# Refining a minibinder against a DUF4286 family protein

A surface that mixes charges, exposed backbone and hydrophobic patches poses an awkward chemical problem. A binder has to cover the oily parts while replacing the hydrogen bonds that the polar parts give up when water leaves. The site studied here, on a DUF4286 family protein from unclassified Betaproteobacteria, was such a surface, and the binder was a 78-residue protein with three helices. None of the designs was made or assayed, and all structures and outcomes were computed.

Target sequence: MKTRTLLLLRFNIVAEKEDELNKWYDEVHLPSVVACPGFLSGRRFRANTLPTKAKGINVGKVAKYMTLYELESPAAYETKEFQQARGFREFVPFLSDVTLEMYEEIKCIEKEE

Starting binder: HHSRRAARERRRRRAAEIAEYIFDRANNILRAQSEDDGISTADIYRLAERILRELEEQGRVDESEARLIRFFLRLHMV

In the starting model, the binder's first and third helices lay against a largely hydrophobic stretch of the target from Val92 to Val98. Binder Ile39 and Thr41 hydrogen-bonded into a polar region formed by target Glu78, Gln83 and Arg86, and the binder's last residue, Val78, reached target Leu9, Phe88 and Leu100.

A script chose the swaps, all of them in the binder. Each variant was built from the best design so far, the incumbent, and compared with it.

## The binder's helices and the target's Arg86 loop

The first variant carried Phe23→Tyr in helix 1, where the phenylalanine had no steady contact with the target. The modeled complex suggested that this swap tightened binding, and the variant became the incumbent. Tyr23 only grazed target Arg86. Elsewhere, binder Met77 settled against that arginine and binder Val78 gained a backbone hydrogen bond with target Gly87, while binder Arg12 stopped leaning on target Pro93. The added hydroxyl may have suited the polar surroundings, though so light a contact did not fully explain the gain.

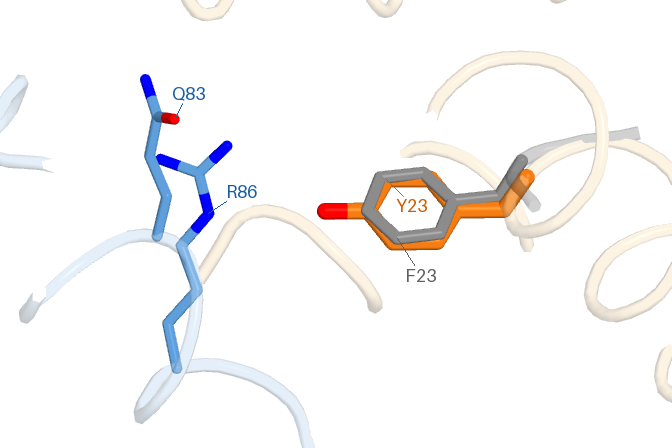
Phe23→Tyr near target Gln83 and Arg86, with the old side chain in gray, the new one in orange and target residues in blue. In every panel, a dashed line is a polar contact in that particular model; some don't hold up in repeat predictions, and the text doesn't count them.

The next variant combined Arg5→Ile, Arg12→Asn and Thr41→Ile. Arg5 had formed a salt bridge with target Glu16, and Arg12 had hydrogen-bonded to the target backbone at Pro93 and Leu95. Thr41, in helix 2, had rested against target Tyr77 and Arg86 and bonded to Glu78 and Arg86. With these swaps in place, predicted binding was far worse, and the binder could not be placed reliably. Isoleucine lacks the hydroxyl that lets threonine join a polar network, a plausible cause, but the lost arginines could also have mattered.

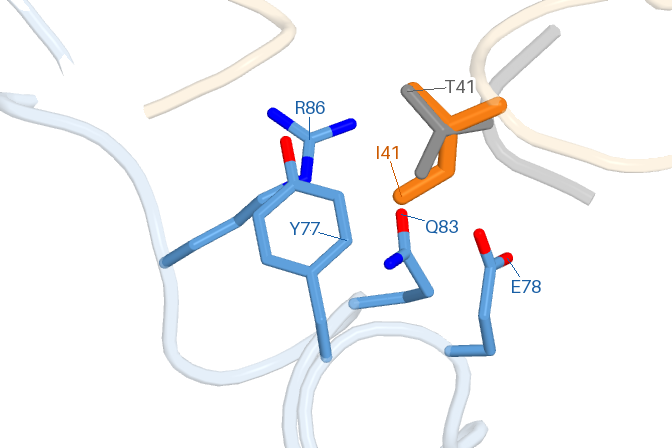
Thr41→Ile with target Tyr77, Glu78, Gln83 and Arg86.

Arg8→Glu, Ala32→Glu and His76→Glu came together. The first two positions, in helix 1, had no steady target contact, while His76 in helix 3 had brushed target Arg86 and Gly87. This binder was expected to bind much less avidly than the incumbent. Glu76 made a hydrogen bond to target Arg86 through its own backbone, and the other glutamates found no partner. Meanwhile binder Ala16 left target Pro93, binder Ile39 lost its bond to Gln83, and binder Thr41 lost its bond to Arg86. The added negative charge may have unsettled the fit, although no single swap could be blamed.

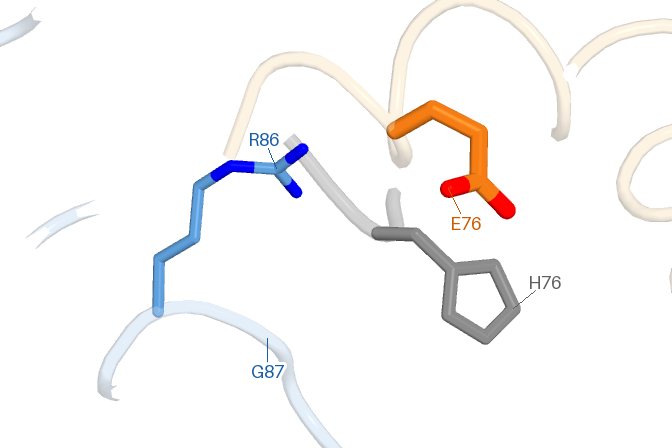
His76→Glu beside target Arg86 and Gly87.

Another variant carried Glu20→Leu, Phe72→Tyr and His76→Gln. Glu20 in helix 1 had no lasting partner, Phe72 in helix 3 had covered target Val92 and Pro93, and His76 had its light contact with target Arg86 and Gly87. Predicted binding improved, and all three swaps passed into the incumbent.

Leu20 now lay against target Arg89, and Tyr72 kept the old ring's contacts. Gln76 hydrogen-bonded to the target backbone at Arg86 and Arg89 and nestled against Gly87 and Arg89. Binder Asp24 gained a salt bridge with target Arg89, and binder Tyr23 bonded to the backbone of target Gln83 and pressed against Arg86. Binder Arg12 lost its bonds to the target backbone, and binder Thr41 lay less closely against target Arg86. An arginine offers both a hydrocarbon stem and a charged tip, and engaging both probably helped, but the credit belonged to the swaps as a group.

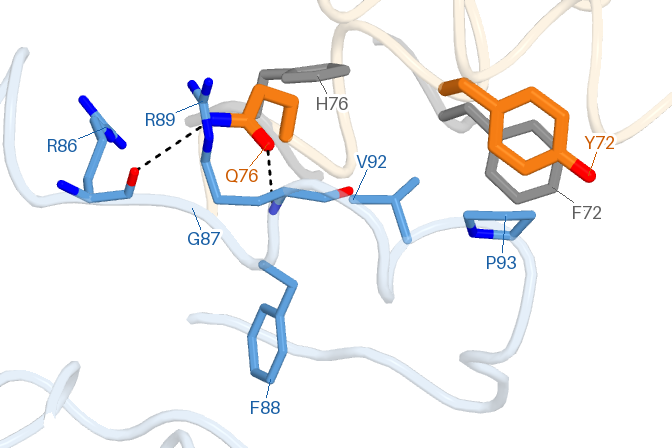
His76→Gln and Phe72→Tyr with target Arg86, Gly87, Phe88, Arg89, Val92 and Pro93.

Glu9→Arg reversed the charge of a helix 1 residue with no steady target contact. According to the structural model, binding was essentially unaffected, and the incumbent stayed. Arg9 found no partner either, although binder Val78 picked up a backbone bond with target Gly87. The position was probably too far from the target for its charge to count.

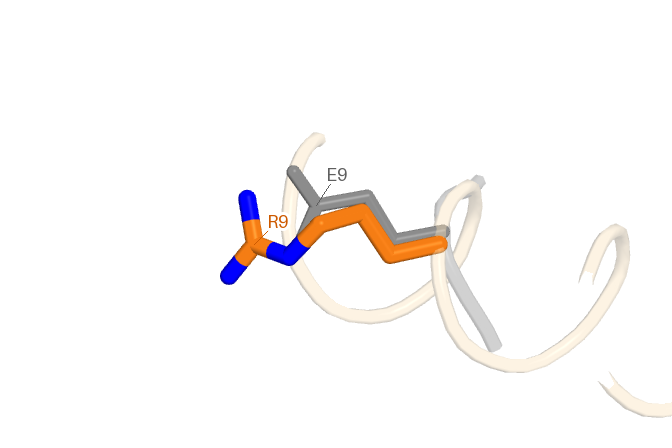
Glu9→Arg, with no target residue close enough to be drawn.

## The polar region around the target's Gln83

Tyr23→Asn, Asn27→Gln and Ile44→Val altered residues that converged on target Gln83. Tyr23 and Asn27 had hydrogen-bonded to its backbone, Asn27 and Ile44 had fitted against it, and Tyr23 had also leaned on target Arg86. The combination was predicted to reduce affinity sharply, and no dependable complex emerged. Hydrogen bonds are sensitive to distance, so shortening one side chain, lengthening another and trimming their hydrophobic neighbor may have spoiled the geometry.

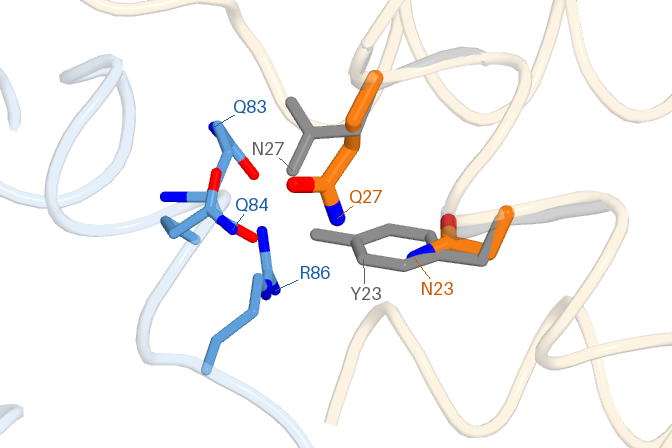
Asn27→Gln and Tyr23→Asn, laid onto the earlier design's pose, with target Gln83, Gln84 and Arg86.

The following variant carried Leu20→Gln, Ile39→His and Tyr72→Arg. Leu20 had touched target Arg89, and Tyr72 had covered target Val92 and Pro93. Ile39, in the loop after helix 1, had lain against target Lys80 and Gln83 while its backbone bonded to Glu78 and Gln83. Modeling suggested much looser binding and left the binder's position uncertain. Each swap made a hydrophobic contact more polar, which may have removed too much of the reward for burying these surfaces.

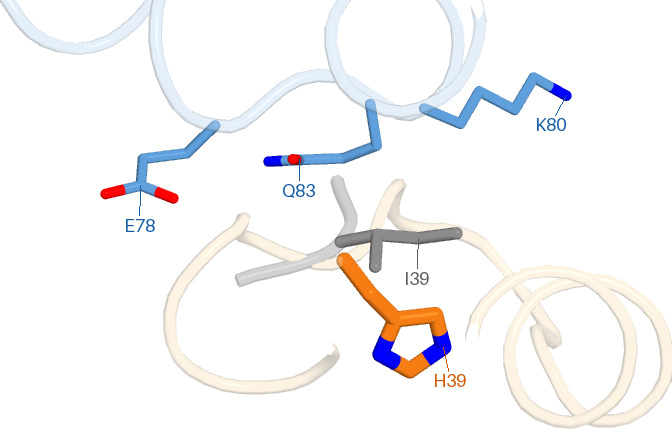
Ile39→His, laid onto the earlier design's pose, with target Glu78, Lys80 and Gln83.

Asp24→Lys, Thr41→Val and Leu75→Met were tried together. Asp24 had paired with target Arg89, and Leu75 had contacted target Val92 and Val98. Thr41 had rested on target Tyr77 and hydrogen-bonded to Glu78, Gln83 and Arg86. With these changes the binder was computed to bind far worse, without a trustworthy pose. Lysine would have faced a like charge, and valine mimics threonine's shape without its hydroxyl. Either might have explained the loss, and the methionine could not be cleared.

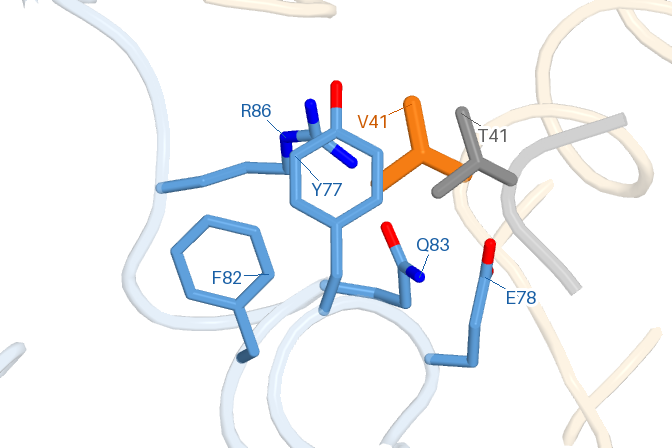
Thr41→Val, laid onto the earlier design's pose, with target Tyr77, Glu78, Phe82, Gln83 and Arg86.

Arg31→Ser shortened a helix 1 side chain that had lain along target Lys80 and bonded to its backbone. The variant was expected to bind about as avidly as the incumbent and was not kept. Ser31 only skimmed the lysine, binder Asp37 lost its salt bridge to it, and binder Gln76 gained contact with target Val92. The interactions given up were probably worth little, as often happens where water can take their place.

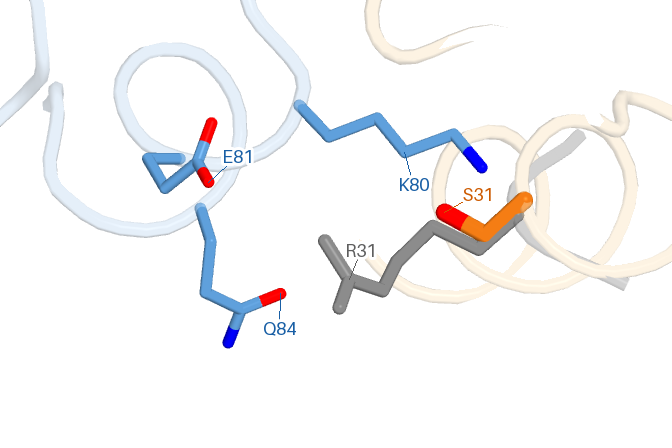
Arg31→Ser near target Lys80, Glu81 and Gln84.

## The binder's third helix, connecting loop and tail

Asp24→Glu, Tyr72→Phe and Gln76→Lys formed the next variant. Asp24 had its salt bridge with target Arg89, Tyr72 covered target Val92 and Pro93, and Gln76 bonded to the target backbone at Arg86 and Arg89. Predicted binding suffered badly, and the model could not settle on a complex. Phenylalanine had made the same contacts at position 72 earlier, so it seemed the least likely cause. Lysine brought positive charge toward the target's arginines, and the longer glutamate may have misplaced the salt bridge.

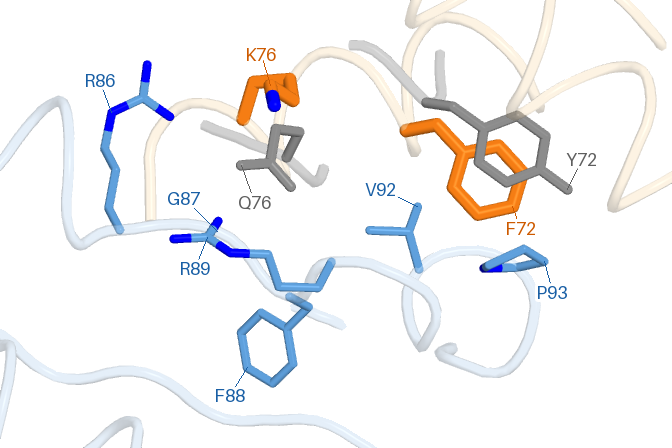
Gln76→Lys and Tyr72→Phe with target Arg86, Gly87, Phe88, Arg89, Val92 and Pro93.

Leu75→Val changed only the helix 3 residue that spanned target Val92 and Val98. In the structural model, it greatly decreased binding. Val75 still touched target Val92 but no longer reached Val98. The polar region shifted too: binder Tyr23 traded close contact with target Arg86 for a hydrogen bond, binder Asn27 eased away from target Gln83, and binder Asp37 lost its backbone bond with target Lys80. New contacts from binder Thr41 and Met77 did not compensate. Valine was probably too short for this patch, and it also favors helices less than leucine does.

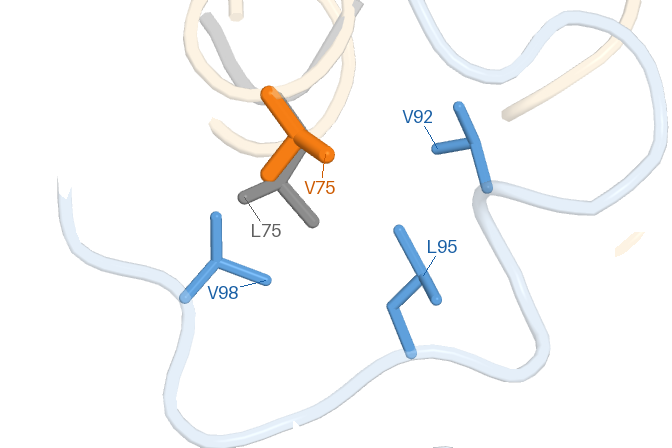
Leu75→Val with target Val92, Leu95 and Val98.

Asp37→Ala altered a loop residue that had held target Lys80 by both a salt bridge and a backbone-to-backbone hydrogen bond. The swap was predicted to be roughly neutral for affinity, so the incumbent remained. Ala37 kept the backbone bond, which suggested that the charge pair was dispensable.

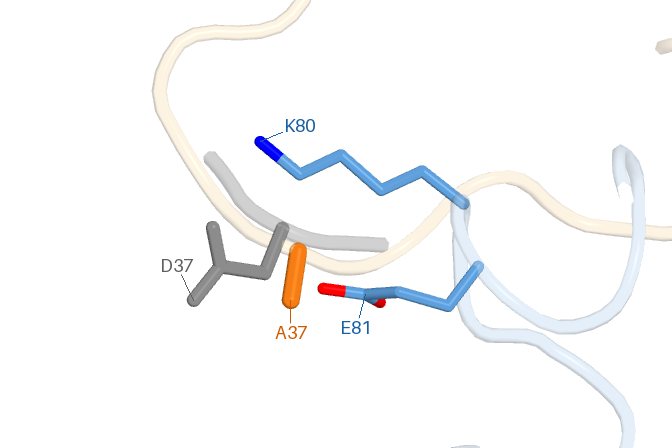
Asp37→Ala beside target Lys80 and Glu81.

Val78→Ile enlarged the binder's final residue, which had fitted against target Leu9, Val98 and Leu100. The modeled complex pointed to much weaker binding. Ile78 kept target Val98 and Leu100 but lost Leu9. Binder Gln76 gained contact with target Val92, while binder Thr41 parted from target Tyr77 and binder Ile44 from target Gln83. The extra carbon may have crowded the tail and nudged helix 2 out of place.

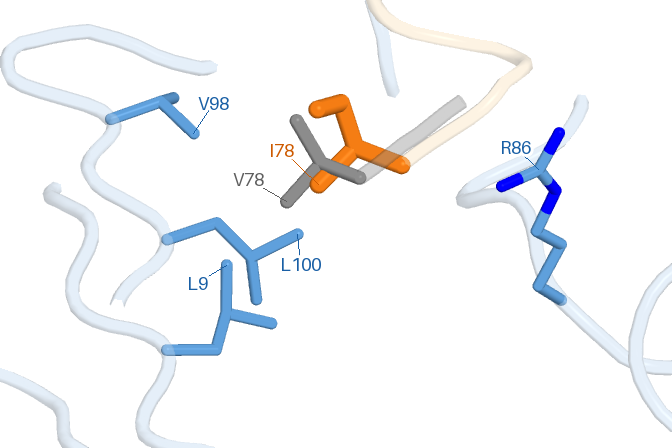
Val78→Ile among target Leu9, Arg86, Val98 and Leu100.

A further variant combined Arg13→Ile, Arg31→Ser and Val78→Thr. Arg13 had grazed target Phe94, Arg31 had bonded to target Lys80, and Val78 had its hydrophobic contacts with target Leu9, Val98 and Leu100. Predicted binding was about the same, and nothing was carried forward. Ile13 rested against target Pro93 and Phe94, Ser31 brushed target Lys80 and Gln84, and binder Asp37 lost its salt bridge. Thr78, about the size of valine, kept target Val98 and Leu100 but not Leu9. Losing Leu9 was therefore unlikely to be the whole explanation for the isoleucine result at position 78, though gains and losses may have offset each other here.

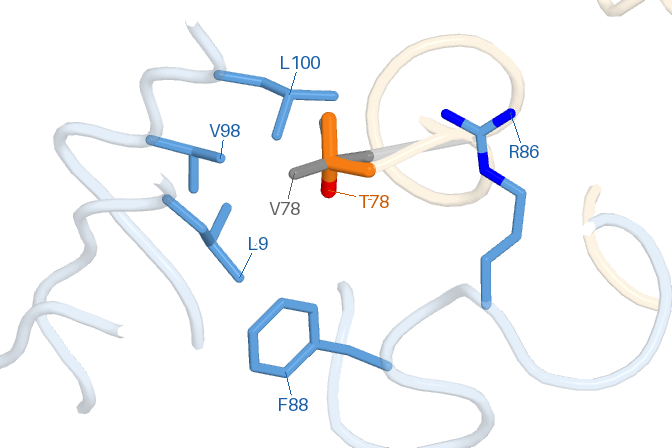
Val78→Thr with target Leu9, Arg86, Phe88, Val98 and Leu100.

## The target's Glu78–Lys80 edge and Val98 patch

Arg31→Tyr put a ring where the arginine had lain along target Lys80 and bonded to its backbone. This binder was expected to bind less avidly than the incumbent. Tyr31 sat against target Lys80 and Gln83, but binder Asp37 lost both its links to Lys80, and binder Ile39 lost its backbone bond with target Glu78. Since serine had been tolerated, the likely trouble was a rigid ring displacing the neighboring loop.

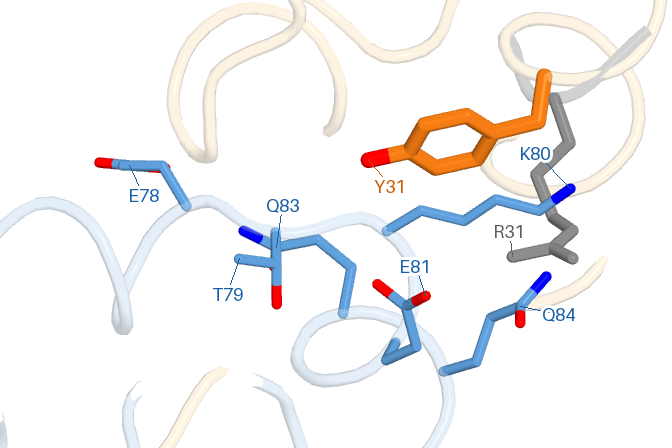
Arg31→Tyr with target Glu78, Thr79, Lys80, Glu81, Gln83 and Gln84.

Gly38→Thr added a side chain within that loop, where glycine had only skimmed target Glu78, Thr79 and Lys80. Computed binding improved, and this variant became the incumbent. Thr38 fitted against target Glu78, with no other contacts changing. Besides adding contact surface, threonine is less flexible than glycine and may have steadied the loop between the backbone bonds of binder Asp37 and Ile39.

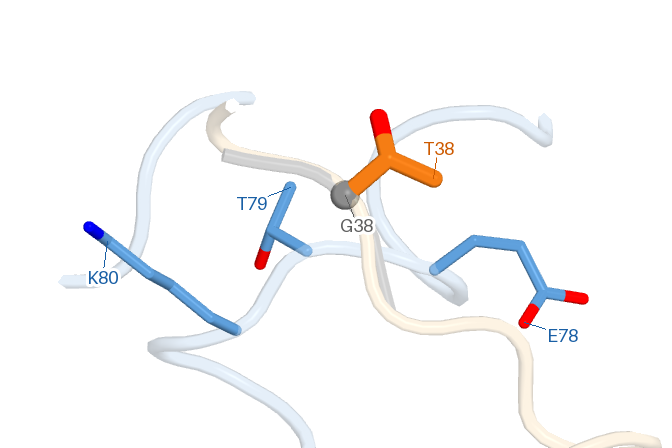
Gly38→Thr beside target Glu78, Thr79 and Lys80.

Asp37→Leu replaced the loop residue that held target Lys80 by a salt bridge and a backbone bond. According to the model, binding decreased steeply. Leu37 kept the backbone bond, while binder Thr41 lost contact with target Tyr77. Alanine had removed the same charge harmlessly in the previous incumbent, so leucine's hydrophobic bulk was the likelier problem. The contacts alone did not explain the size of the drop.

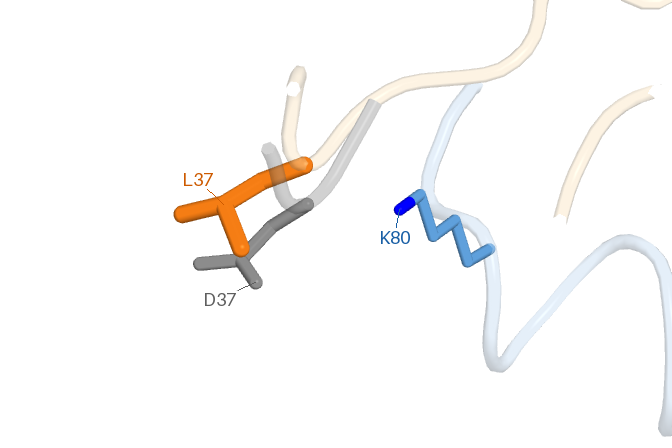
Asp37→Leu next to target Lys80.

Arg31→Ser, Ser40→Glu and Ile44→Leu came as a set. Arg31 had bonded to target Lys80, Ser40 in the loop had brushed target Glu78 and Gln83, and Ile44 in helix 2 had leaned on target Gln83. Together they were predicted to be about neutral for affinity, and the incumbent stood. Glu40 and Leu44 kept their predecessors' contacts, while Ser31 lightly touched target Lys80 and Gln84. Binder Asn27 moved against target Gln84, and binder Gln76 against target Val92. The swaps apparently left the main interactions intact.

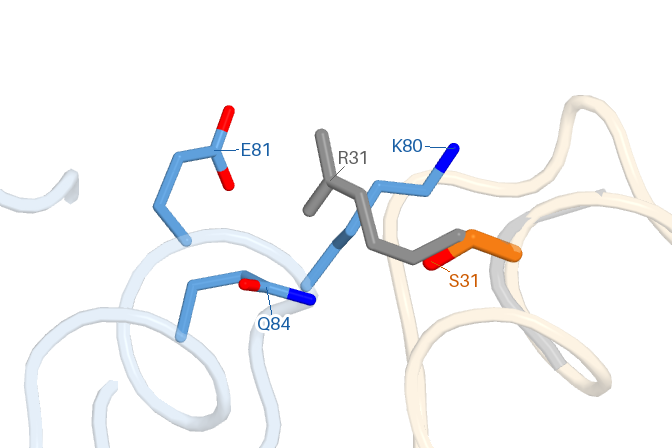
Arg31→Ser with target Lys80, Glu81 and Gln84.

Val78→Ala trimmed the terminal residue, which in this incumbent had contacted target Leu9 and Val98. The modeled complex suggested little change in binding, and the swap was not retained. Ala78 made only glancing contact with target Leu9, Arg86, Gly87, Val98 and Leu100. Taken with the threonine and isoleucine variants, this implied that the tail tolerated less contact more readily than extra bulk.

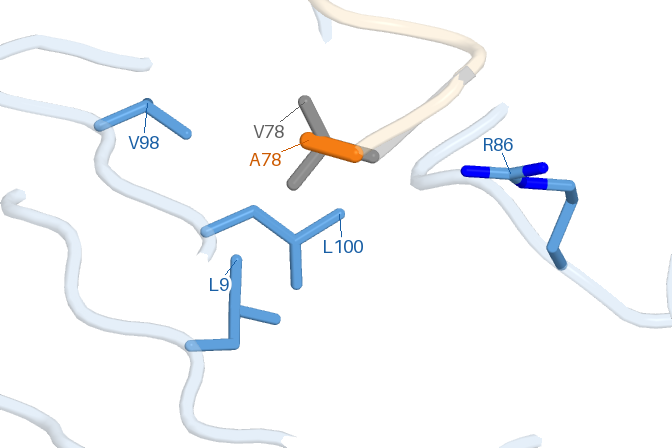
Val78→Ala with target Leu9, Arg86, Val98 and Leu100.

## The assembled interface

The best design overall carried Glu20→Leu, Phe23→Tyr, Gly38→Thr, Phe72→Tyr and His76→Gln. It was predicted to bind far better than the starting design, and its interface was modeled with confidence.

Final binder: HHSRRAARERRRRRAAEIALYIYDRANNILRAQSEDDTISTADIYRLAERILRELEEQGRVDESEARLIRFYLRLQMV

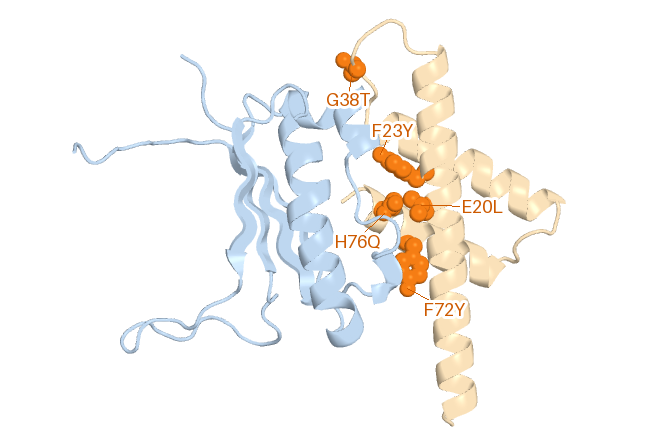
The final complex, with the target in pale blue, the binder in pale orange and the side chains that differ from the start as orange spheres.

## What this target wants

The predictions favored a well-spaced polar network around target Glu78, Gln83 and Arg86. Binder Tyr23 and Asn27 reached the target backbone, Thr41 supplied a hydroxyl, and the backbone of binder residues 37 and 39 paired with the target's. Thr38 was preferred to glycine between them, with hydrophobic Ile39 alongside. At target Arg89, the favored arrangement was binder Leu20 for nonpolar contact, Asp24 for the charge and Gln76 for the backbone. On the hydrophobic patch, it was an aromatic ring at binder position 72 and leucine at 75. Of these preferences, only those at 23, 38 and 75 rested on single swaps; the others were inferred from contacts and combined changes.

The predictions tolerated a charge reversal at binder position 9, serine at 31, and alanine at 37 or 78. They argued against shortening Leu75 and against bulk in the form of tyrosine at 31, leucine at 37 or isoleucine at 78. More tentatively, they disfavored removing the hydroxyl at 41, making the hydrophobic contacts at 20, 39 and 72 polar, and placing lysine at 24 or 76, opposite the target's arginines.